# Side-chain changes in an antibody Fv modelled against an ester cyclase

The site on this ester cyclase from a Chloroflexota bacterium combines aromatic and aliphatic side chains with charges of both signs. An antibody Fv has to cover the nonpolar surface while leaving the polar groups with either a partner or access to water. All structures here, and the direction of every change in binding, are computed predictions that no measurement has confirmed.

Target sequence: MSAEENAALVRRYFAECVARLGGPDRDRALALADELLTDDFVMFYNNDTDEEAGHGRTHHKAFLVTHARNFPDDHWTVEALVAEGDTVACRWRIQSKHARTGSSIDVRAADFFRVRDGRLAELRRFLDFKGLDQQKVRPRT

Starting Fv: VH: DVQLKQSGSSLVQPSQSLSVTCTVSGFSMERSSFHWVRQSPGKGLEWLGVIESSGSPYYNAAFISRLSITKDNSKSQVFFKMNSLQARDTAIYYCARSRNYFDVPEGMDYWGQGTSVTVSS VL: DIQVTQTPSSLSASLGGKVTITCKTSQDIEIYLAWYQHKPGKGPRLLIHYTSILQPGIPSRFSGSGSGRDYSFSISNLEPEDIATYYCLQLNSDPTFGGGTKLEIK

Structure prediction before any mutation:
């Protein structure tokens, strides 16, 4: 697929899949995840090894559903996106409030996707977990 | 190959302190939190505390005056210390790993072999 | 803190049968509940996290469900290796284990 088509695929993943899981379009968003992701889709954070990575489309969908339950009003913004060959790189921002604790987050991350056979096959996400942890305050009992 | 190896069994006199070291291999500590859990005779599993990836410890309120959990990421080690042990503290003590996946807590997926601690009466 | 009530405390069942264990919590824990198998001489084994998501390598005869304050765990087609004590764990706040369920197979 062209770099433009690959960029469009990533934009659909964020705008139509991720952003829709917390609302009335959840079933359609989950069906779209089956169209956009390879069965063997894999997600890495930072320096994750293969053993540490999140393997499989099924696992990724469970992660996204759980995230959407925690942050039902999240706001995802793709701030920059570059595509070349089968690689799409983007920088995004999430602003959200945890449903139970009331803690607010405002973080940025960089994502590198690889496309295979017209679908997203890999995501490498670079995120400052120390900064995220400092914004999150889990209530003590 | 993920492993949590704990320091060996102890016989402890009343009022003494327990120290257990959990040595981690096969994964990055960056996104990992490390819990301590014990199993006393006649009781089930009891959560004692955690040190989060950030280095912030959180303790079960019943133990907070007696616990210290620290870590050294460069040595891949987590340190558990409990003071003022009494006979009721006789138990098997476990370290266990969990990960936060973008503020979505996972269960404790890897466990140490356990450290048997006997407090003489 | 969140209190967890696990029932029953013990179970006896036949090979090939089905058992169900329940956990009730004093507060809504959304879906942050895990199920563990614990056998003597070993550390606990994580079976299920996020209420219903099986860990890799866990047979599909293990299952979990629930929401809010009410959670269930089932084992179908019971096998001899299933003899163990089972625990739920809530993870919505400071973790709290249920009291455990000792499973025997006759």

Numbering is sequential along each chain and follows no antibody scheme. Binder residues are labelled VH or VL. Each design is compared with the parent sequence, meaning the best one up to that point.

In the starting model, CDR-H3 places VH Phe102 among target His67, Trp92, Ile94, Leu127 and Leu132. CDR-H1 reaches the target's acidic Asp48 and Glu52, and CDR-H2 meets the helix carrying target Asp133. The VL loops lie along the helix that includes target Ala62, Thr66 and Asn70.

## CDR-H3 and the VL loops

The first design has proline in place of VH Arg99 and glycine in place of VH Asp103, both in CDR-H3. It is predicted to bind about as well as the parent sequence and is not kept. VH Arg99 had hydrogen-bonded to the backbone of target Glu52, while VH Asp103 had a salt bridge with target Lys136 and a backbone hydrogen bond to target Asn70. The proline makes no stable contact, the glycine only grazes target Leu132 and Val137, and VH Asn100 now rests against target Phe129. The lost polar contacts may contribute little overall, since charged groups must give up water to form them.

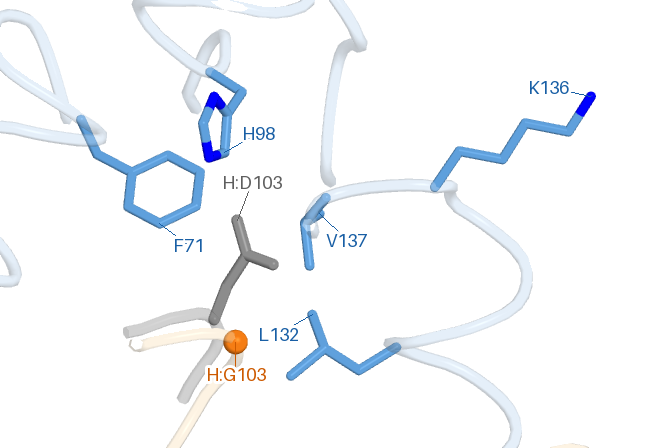
Glycine in place of VH Asp103 near target Leu132, Lys136 and Val137, with old side chains in gray, new ones in orange and target residues in blue. Here and below, any dashes link polar atoms that lie close in one sampled model; the text counts only contacts that most of the models share.

Asparagine in place of VH Tyr101, lysine in place of VL Ser52 and tyrosine in place of VL Asn92 together come out ahead in the prediction, and all are carried forward. VH Tyr101 lay against target Tyr45 and Phe63, and the smaller asparagine keeps only the Phe63 contact. VL position 52 has no lasting contact in either form. In CDR-L3, VL Tyr92 lies against target Arg69, whereas the asparagine only brushed target Arg100. An aromatic ring is a good partner for arginine, but the gain cannot be assigned to any single change.

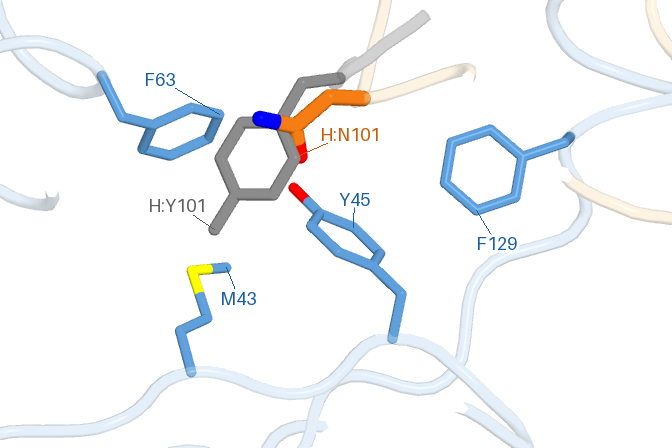
Asparagine in place of VH Tyr101, shown with target Met43, Tyr45, Phe63 and Phe129.

## CDR-H2 and the helix around target Asp133

Arginine in place of VH Ser53 ranks worse in the prediction and is dropped. The serine lightly touched target Asp133. Despite its opposite charge, the arginine forms no salt bridge there and lies against target Phe129 instead. VH Arg31 loses its contacts with target Phe129 and Tyr45, and the hydrogen bond to target Asp133 passes from VH Asn100 to VH Asn101. The long side chain may displace a neighbour that already covers this aromatic surface.

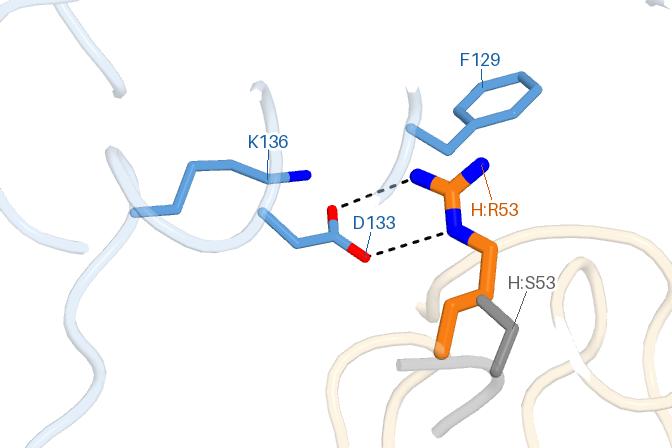
Arginine in place of VH Ser53, shown with target Phe129, Asp133 and Lys136.

A design with aspartate in place of VH Ser54 and glycine in place of VH Asp103 is predicted to strengthen binding and becomes the parent sequence. VH Ser54 rested on target Asp133. The aspartate keeps that contact, adds a backbone hydrogen bond to it and reaches target Lys130, although it brings like charges close together. The glycine gives up the salt bridge to target Lys136 and the hydrogen bonds to target Asn70 and His98. Elsewhere, salt bridges form from VH Glu52 to target Arg140 and from VH Arg97 to target Glu52, while VL Glu30 loses its bridge to target Arg69. The benefit may lie in this wider adjustment, and neither change is isolated.

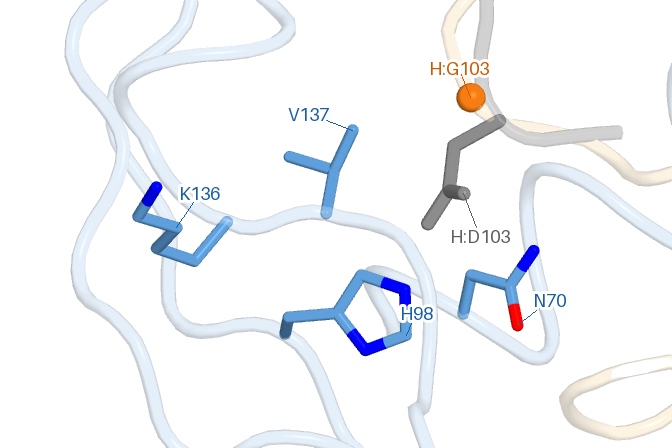
Glycine in place of VH Asp103, shown with target Asn70, His98, Lys136 and Val137.

## The base of CDR-H3, CDR-H1 and CDR-L3

With asparagine in place of VH Asp109, the design comes out ahead in the prediction, and the change is kept. Neither residue holds a contact with the target, and VH Asn101 loses a hydrogen bond to target Tyr45, so the contacts do not explain the gain. Removing a charge near the base of CDR-H3 may affect how the loop sits.

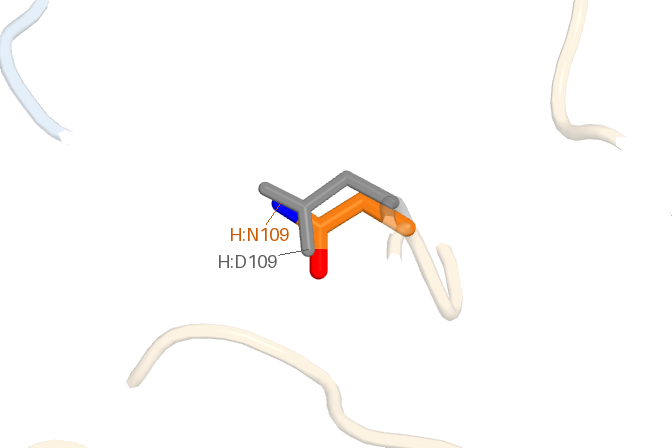
Asparagine in place of VH Asp109, with no target residue near enough to be drawn.

Histidine in place of VH Ser33, combined with tryptophan in place of VL Ser93, is predicted to weaken binding greatly, and both serines stay. VH Ser33 just reached target Arg138, and the histidine finds no partner. VL Ser93 lay against target Arg140 and hydrogen-bonded to target Thr141, whereas the tryptophan leans on target Arg100 and Pro139. VH Ser53 and VH Asp54 also lose their backbone hydrogen bonds to target Asp133. Either bulky ring could be pushing CDR-H2 out of position.

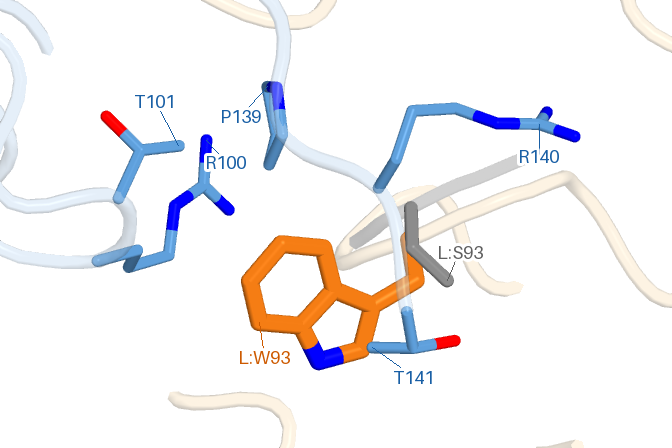
Tryptophan in place of VL Ser93, shown with target Arg100, Pro139, Arg140 and Thr141.

Proline in place of VH Arg99, now on its own, ranks better in the prediction and joins the parent sequence. The hydrogen bond to the backbone of target Glu52 disappears, as does the contact of VL Tyr32 with target Arg100. However, VH Asn101 regains its hydrogen bond to target Tyr45, and VH Tyr110 meets target Glu51. Proline restricts the backbone and may hold CDR-H3 in a useful shape. It gave no net gain when paired with VH Gly103 in the starting sequence, so its value appears to depend on the surrounding residues.

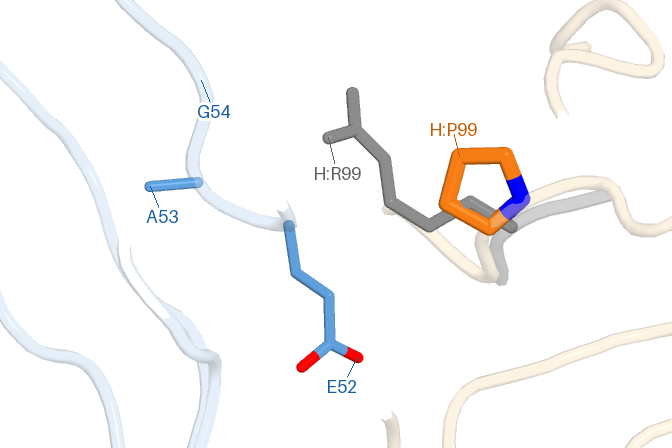
Proline in place of VH Arg99, shown with target Glu52, Ala53 and Gly54.

## The CDR1 loops and the middle of CDR-H3

Glycine in place of VL Glu30, in CDR-L1, comes out behind in the prediction and is not adopted. The glutamate made only glancing contact with target Arg69 and Arg100, and the glycine makes none that persists. In this pose, a negative charge near those arginines may help even without a salt bridge.

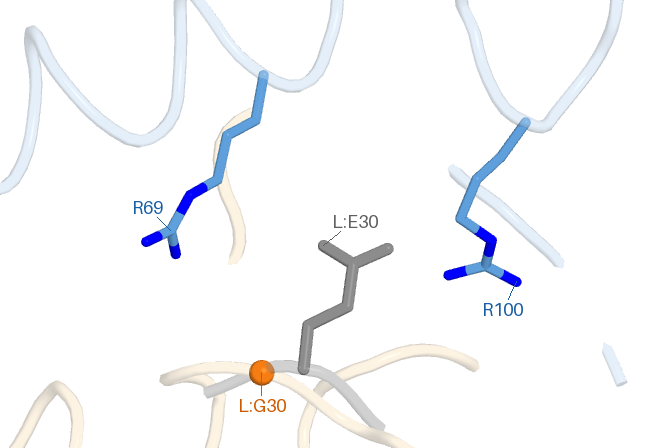
Glycine in place of VL Glu30, shown with target Arg69 and Arg100.

Asparagine in place of VH Gly26 and phenylalanine in place of VH Arg31 rank far worse in the prediction, leaving the parent sequence unchanged. The design cannot be placed reliably on the target, so its new contacts are unknown. VH Gly26 only skimmed target Thr49 and Glu52, but VH Arg31 formed a salt bridge with target Asp48 and lay against target Tyr45 and Phe129. Phenylalanine cannot supply that charge, which is a plausible cause, although losing the glycine could also strain CDR-H1.

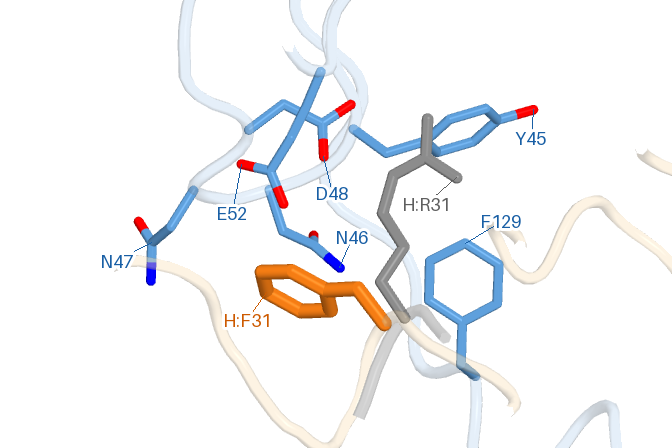
Phenylalanine in place of VH Arg31, shown with target Tyr45, Asp48, Glu52 and Phe129.

Serine in place of VH Pro105, together with glycine in place of VL Glu30, is predicted to strengthen binding, and both are retained. The proline had slight contact with target Thr66, Asn70 and Arg100, and neither new residue engages the target steadily. The Fv shifts, bringing VH Asp54 against target Lys136 and Val137, and VH Tyr58 against target Arg100. On the other side, VH Val2, Phe27 and Arg31 lose contact with target Glu51, Glu52 and Tyr45, respectively. Because the glycine alone ranked worse on the same parent, the gain probably comes from the serine or from the pairing. A less constrained CDR-H3 may permit the new pose.

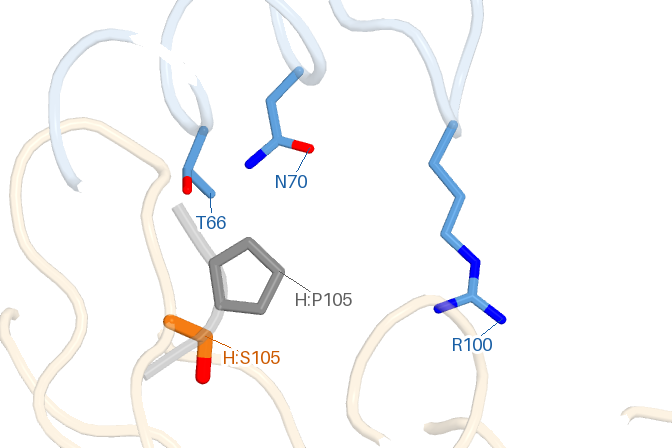
Serine in place of VH Pro105, shown with target Thr66, Asn70 and Arg100.

## CDR-L2, CDR-L3 and CDR-H2

Leucine in place of VL Tyr50, in CDR-L2, comes out far behind in the prediction and is discarded. The tyrosine lay against target His59 and Ala62, and with leucine the model finds no dependable binding arrangement. Leucine is hydrophobic but shorter and branched, which suggests that this face of the helix needs the reach or flat surface of the ring.

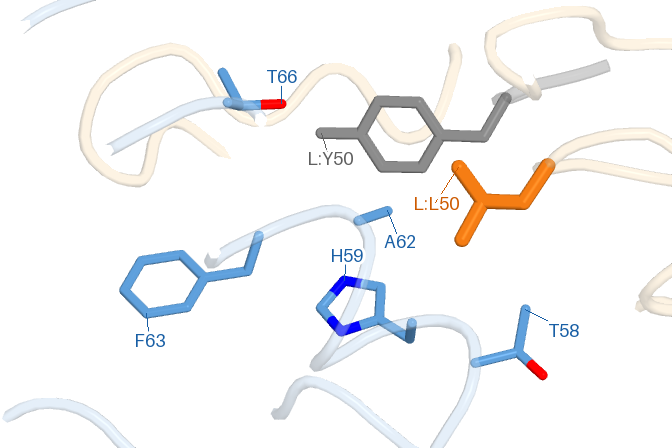
Leucine in place of VL Tyr50, shown with target Thr58, His59, Ala62, Phe63 and Thr66.

With threonine in place of VH Ser53 and glutamine in place of VL Tyr92, predicted binding weakens sharply, and neither change is kept. The threonine preserves the serine's hydrogen bond to target Asp133. The glutamine hydrogen-bonds to target Arg69 but lacks the tyrosine's packing against it. VH Asp54 also pulls away from target Lys136 and Val137, and VL Asp94 loses its salt bridge with target Arg100. The missing ring, crowding by the threonine's methyl group, or both could be responsible.

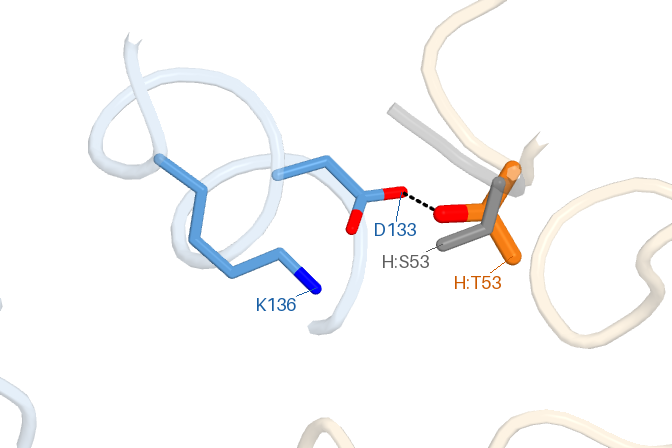
Threonine in place of VH Ser53, shown with target Asp133 and Lys136.

Serine in place of VH Asp54 and tryptophan in place of VH Tyr58 rank worse in the prediction, so the parent sequence stands. The serine still touches target Lys136, but the salt bridge is gone, along with the contacts to target Asp133 and Val137. The tryptophan rests on target Arg100 as the tyrosine did. The salt bridge may be worth more than the repulsion from target Asp133 costs, though an effect of the larger ring cannot be excluded.

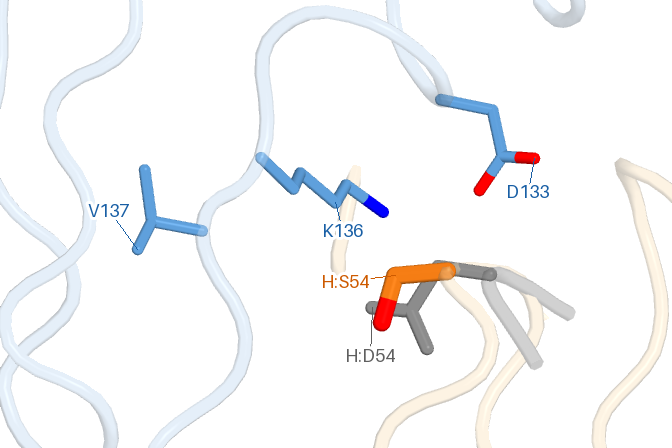
Serine in place of VH Asp54, shown with target Asp133, Lys136 and Val137.

Leucine in place of VH Ser56 and aspartate in place of VL Leu91 come out ahead in the prediction, and both are kept. The leucine packs against target Val137, which the serine hardly reached, and VH Asn101 gains contact with target Phe63. VL position 91 has no stable target contact before or after. Covering the valine with a nonpolar side chain is the most direct explanation, but the aspartate may contribute indirectly.

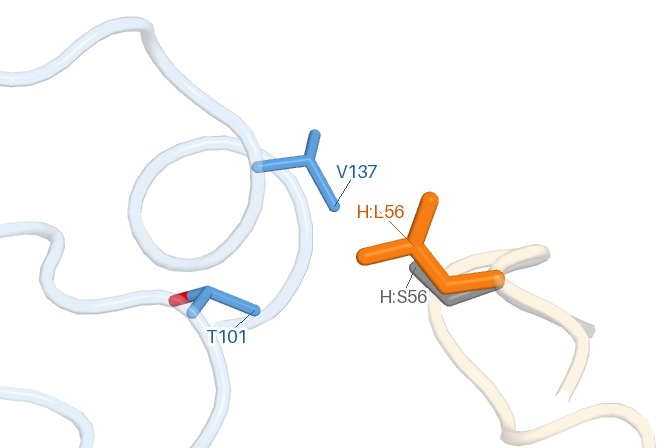
Leucine in place of VH Ser56, shown with target Thr101 and Val137.

## What this target wants from a binder

This last design is the best overall. It ranks far better than the starting Fv in the prediction, and its interface is modelled with confidence.

Final Fv: VH: DVQLKQSGSSLVQPSQSLSVTCTVSGFSMERSSFHWVRQSPGKGLEWLGVIESDGLPYYNAAFISRLSITKDNSKSQVFFKMNSLQARDTAIYYCARSPNNFGVSEGMNYWGQGTSVTVSS VL: DIQVTQTPSSLSASLGGKVTITCKTSQDIGIYLAWYQHKPGKGPRLLIHYTKILQPGIPSRFSGSGSGRDYSFSISNLEPEDIATYYCLQDYSDPTFGGGTKLEIK

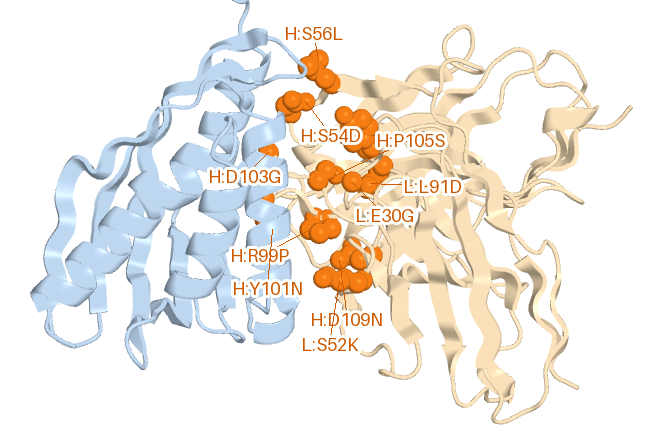
The final complex, with the target in pale blue, the Fv in pale orange and side chains that differ from the start as orange spheres.

The predictions favor an interface built around VH Phe102, which sits among target Tyr45, His67, Trp76, Trp92, Ile94, Leu127 and Leu132. This position was never varied, so its importance is inferred from its contacts. It is flanked by the compact VH Asn101, Gly103 and Val104. Further along CDR-H3, VH Pro99, Ser105 and Asn109 are favored without steady contacts of their own.

Along the target helix from Thr58 to Asn70, the models favor aromatic rings. VL Tyr50 against target His59 and Ala62 has the clearest support, joined by VL Tyr32 at target Thr66 and VL Tyr92 at target Arg69. The preferred charge pairs are VH Arg31 with target Asp48, VH Asp54 with target Lys136, and VL Asp94 with target Arg100. CDR-H2 also appears best served by a small hydroxyl at VH Ser53 for target Asp133 and a nonpolar VH Leu56 for target Val137.

The predictions disfavor arginine at VH position 53 and leucine at VL position 50, and glycine at VL position 30 helps only in a design that also has VH Ser105. On the weaker evidence of paired changes, they also argue against bulky rings at VH position 33 and VL position 93, and against giving up VH Arg31, VH Asp54 or VL Tyr92.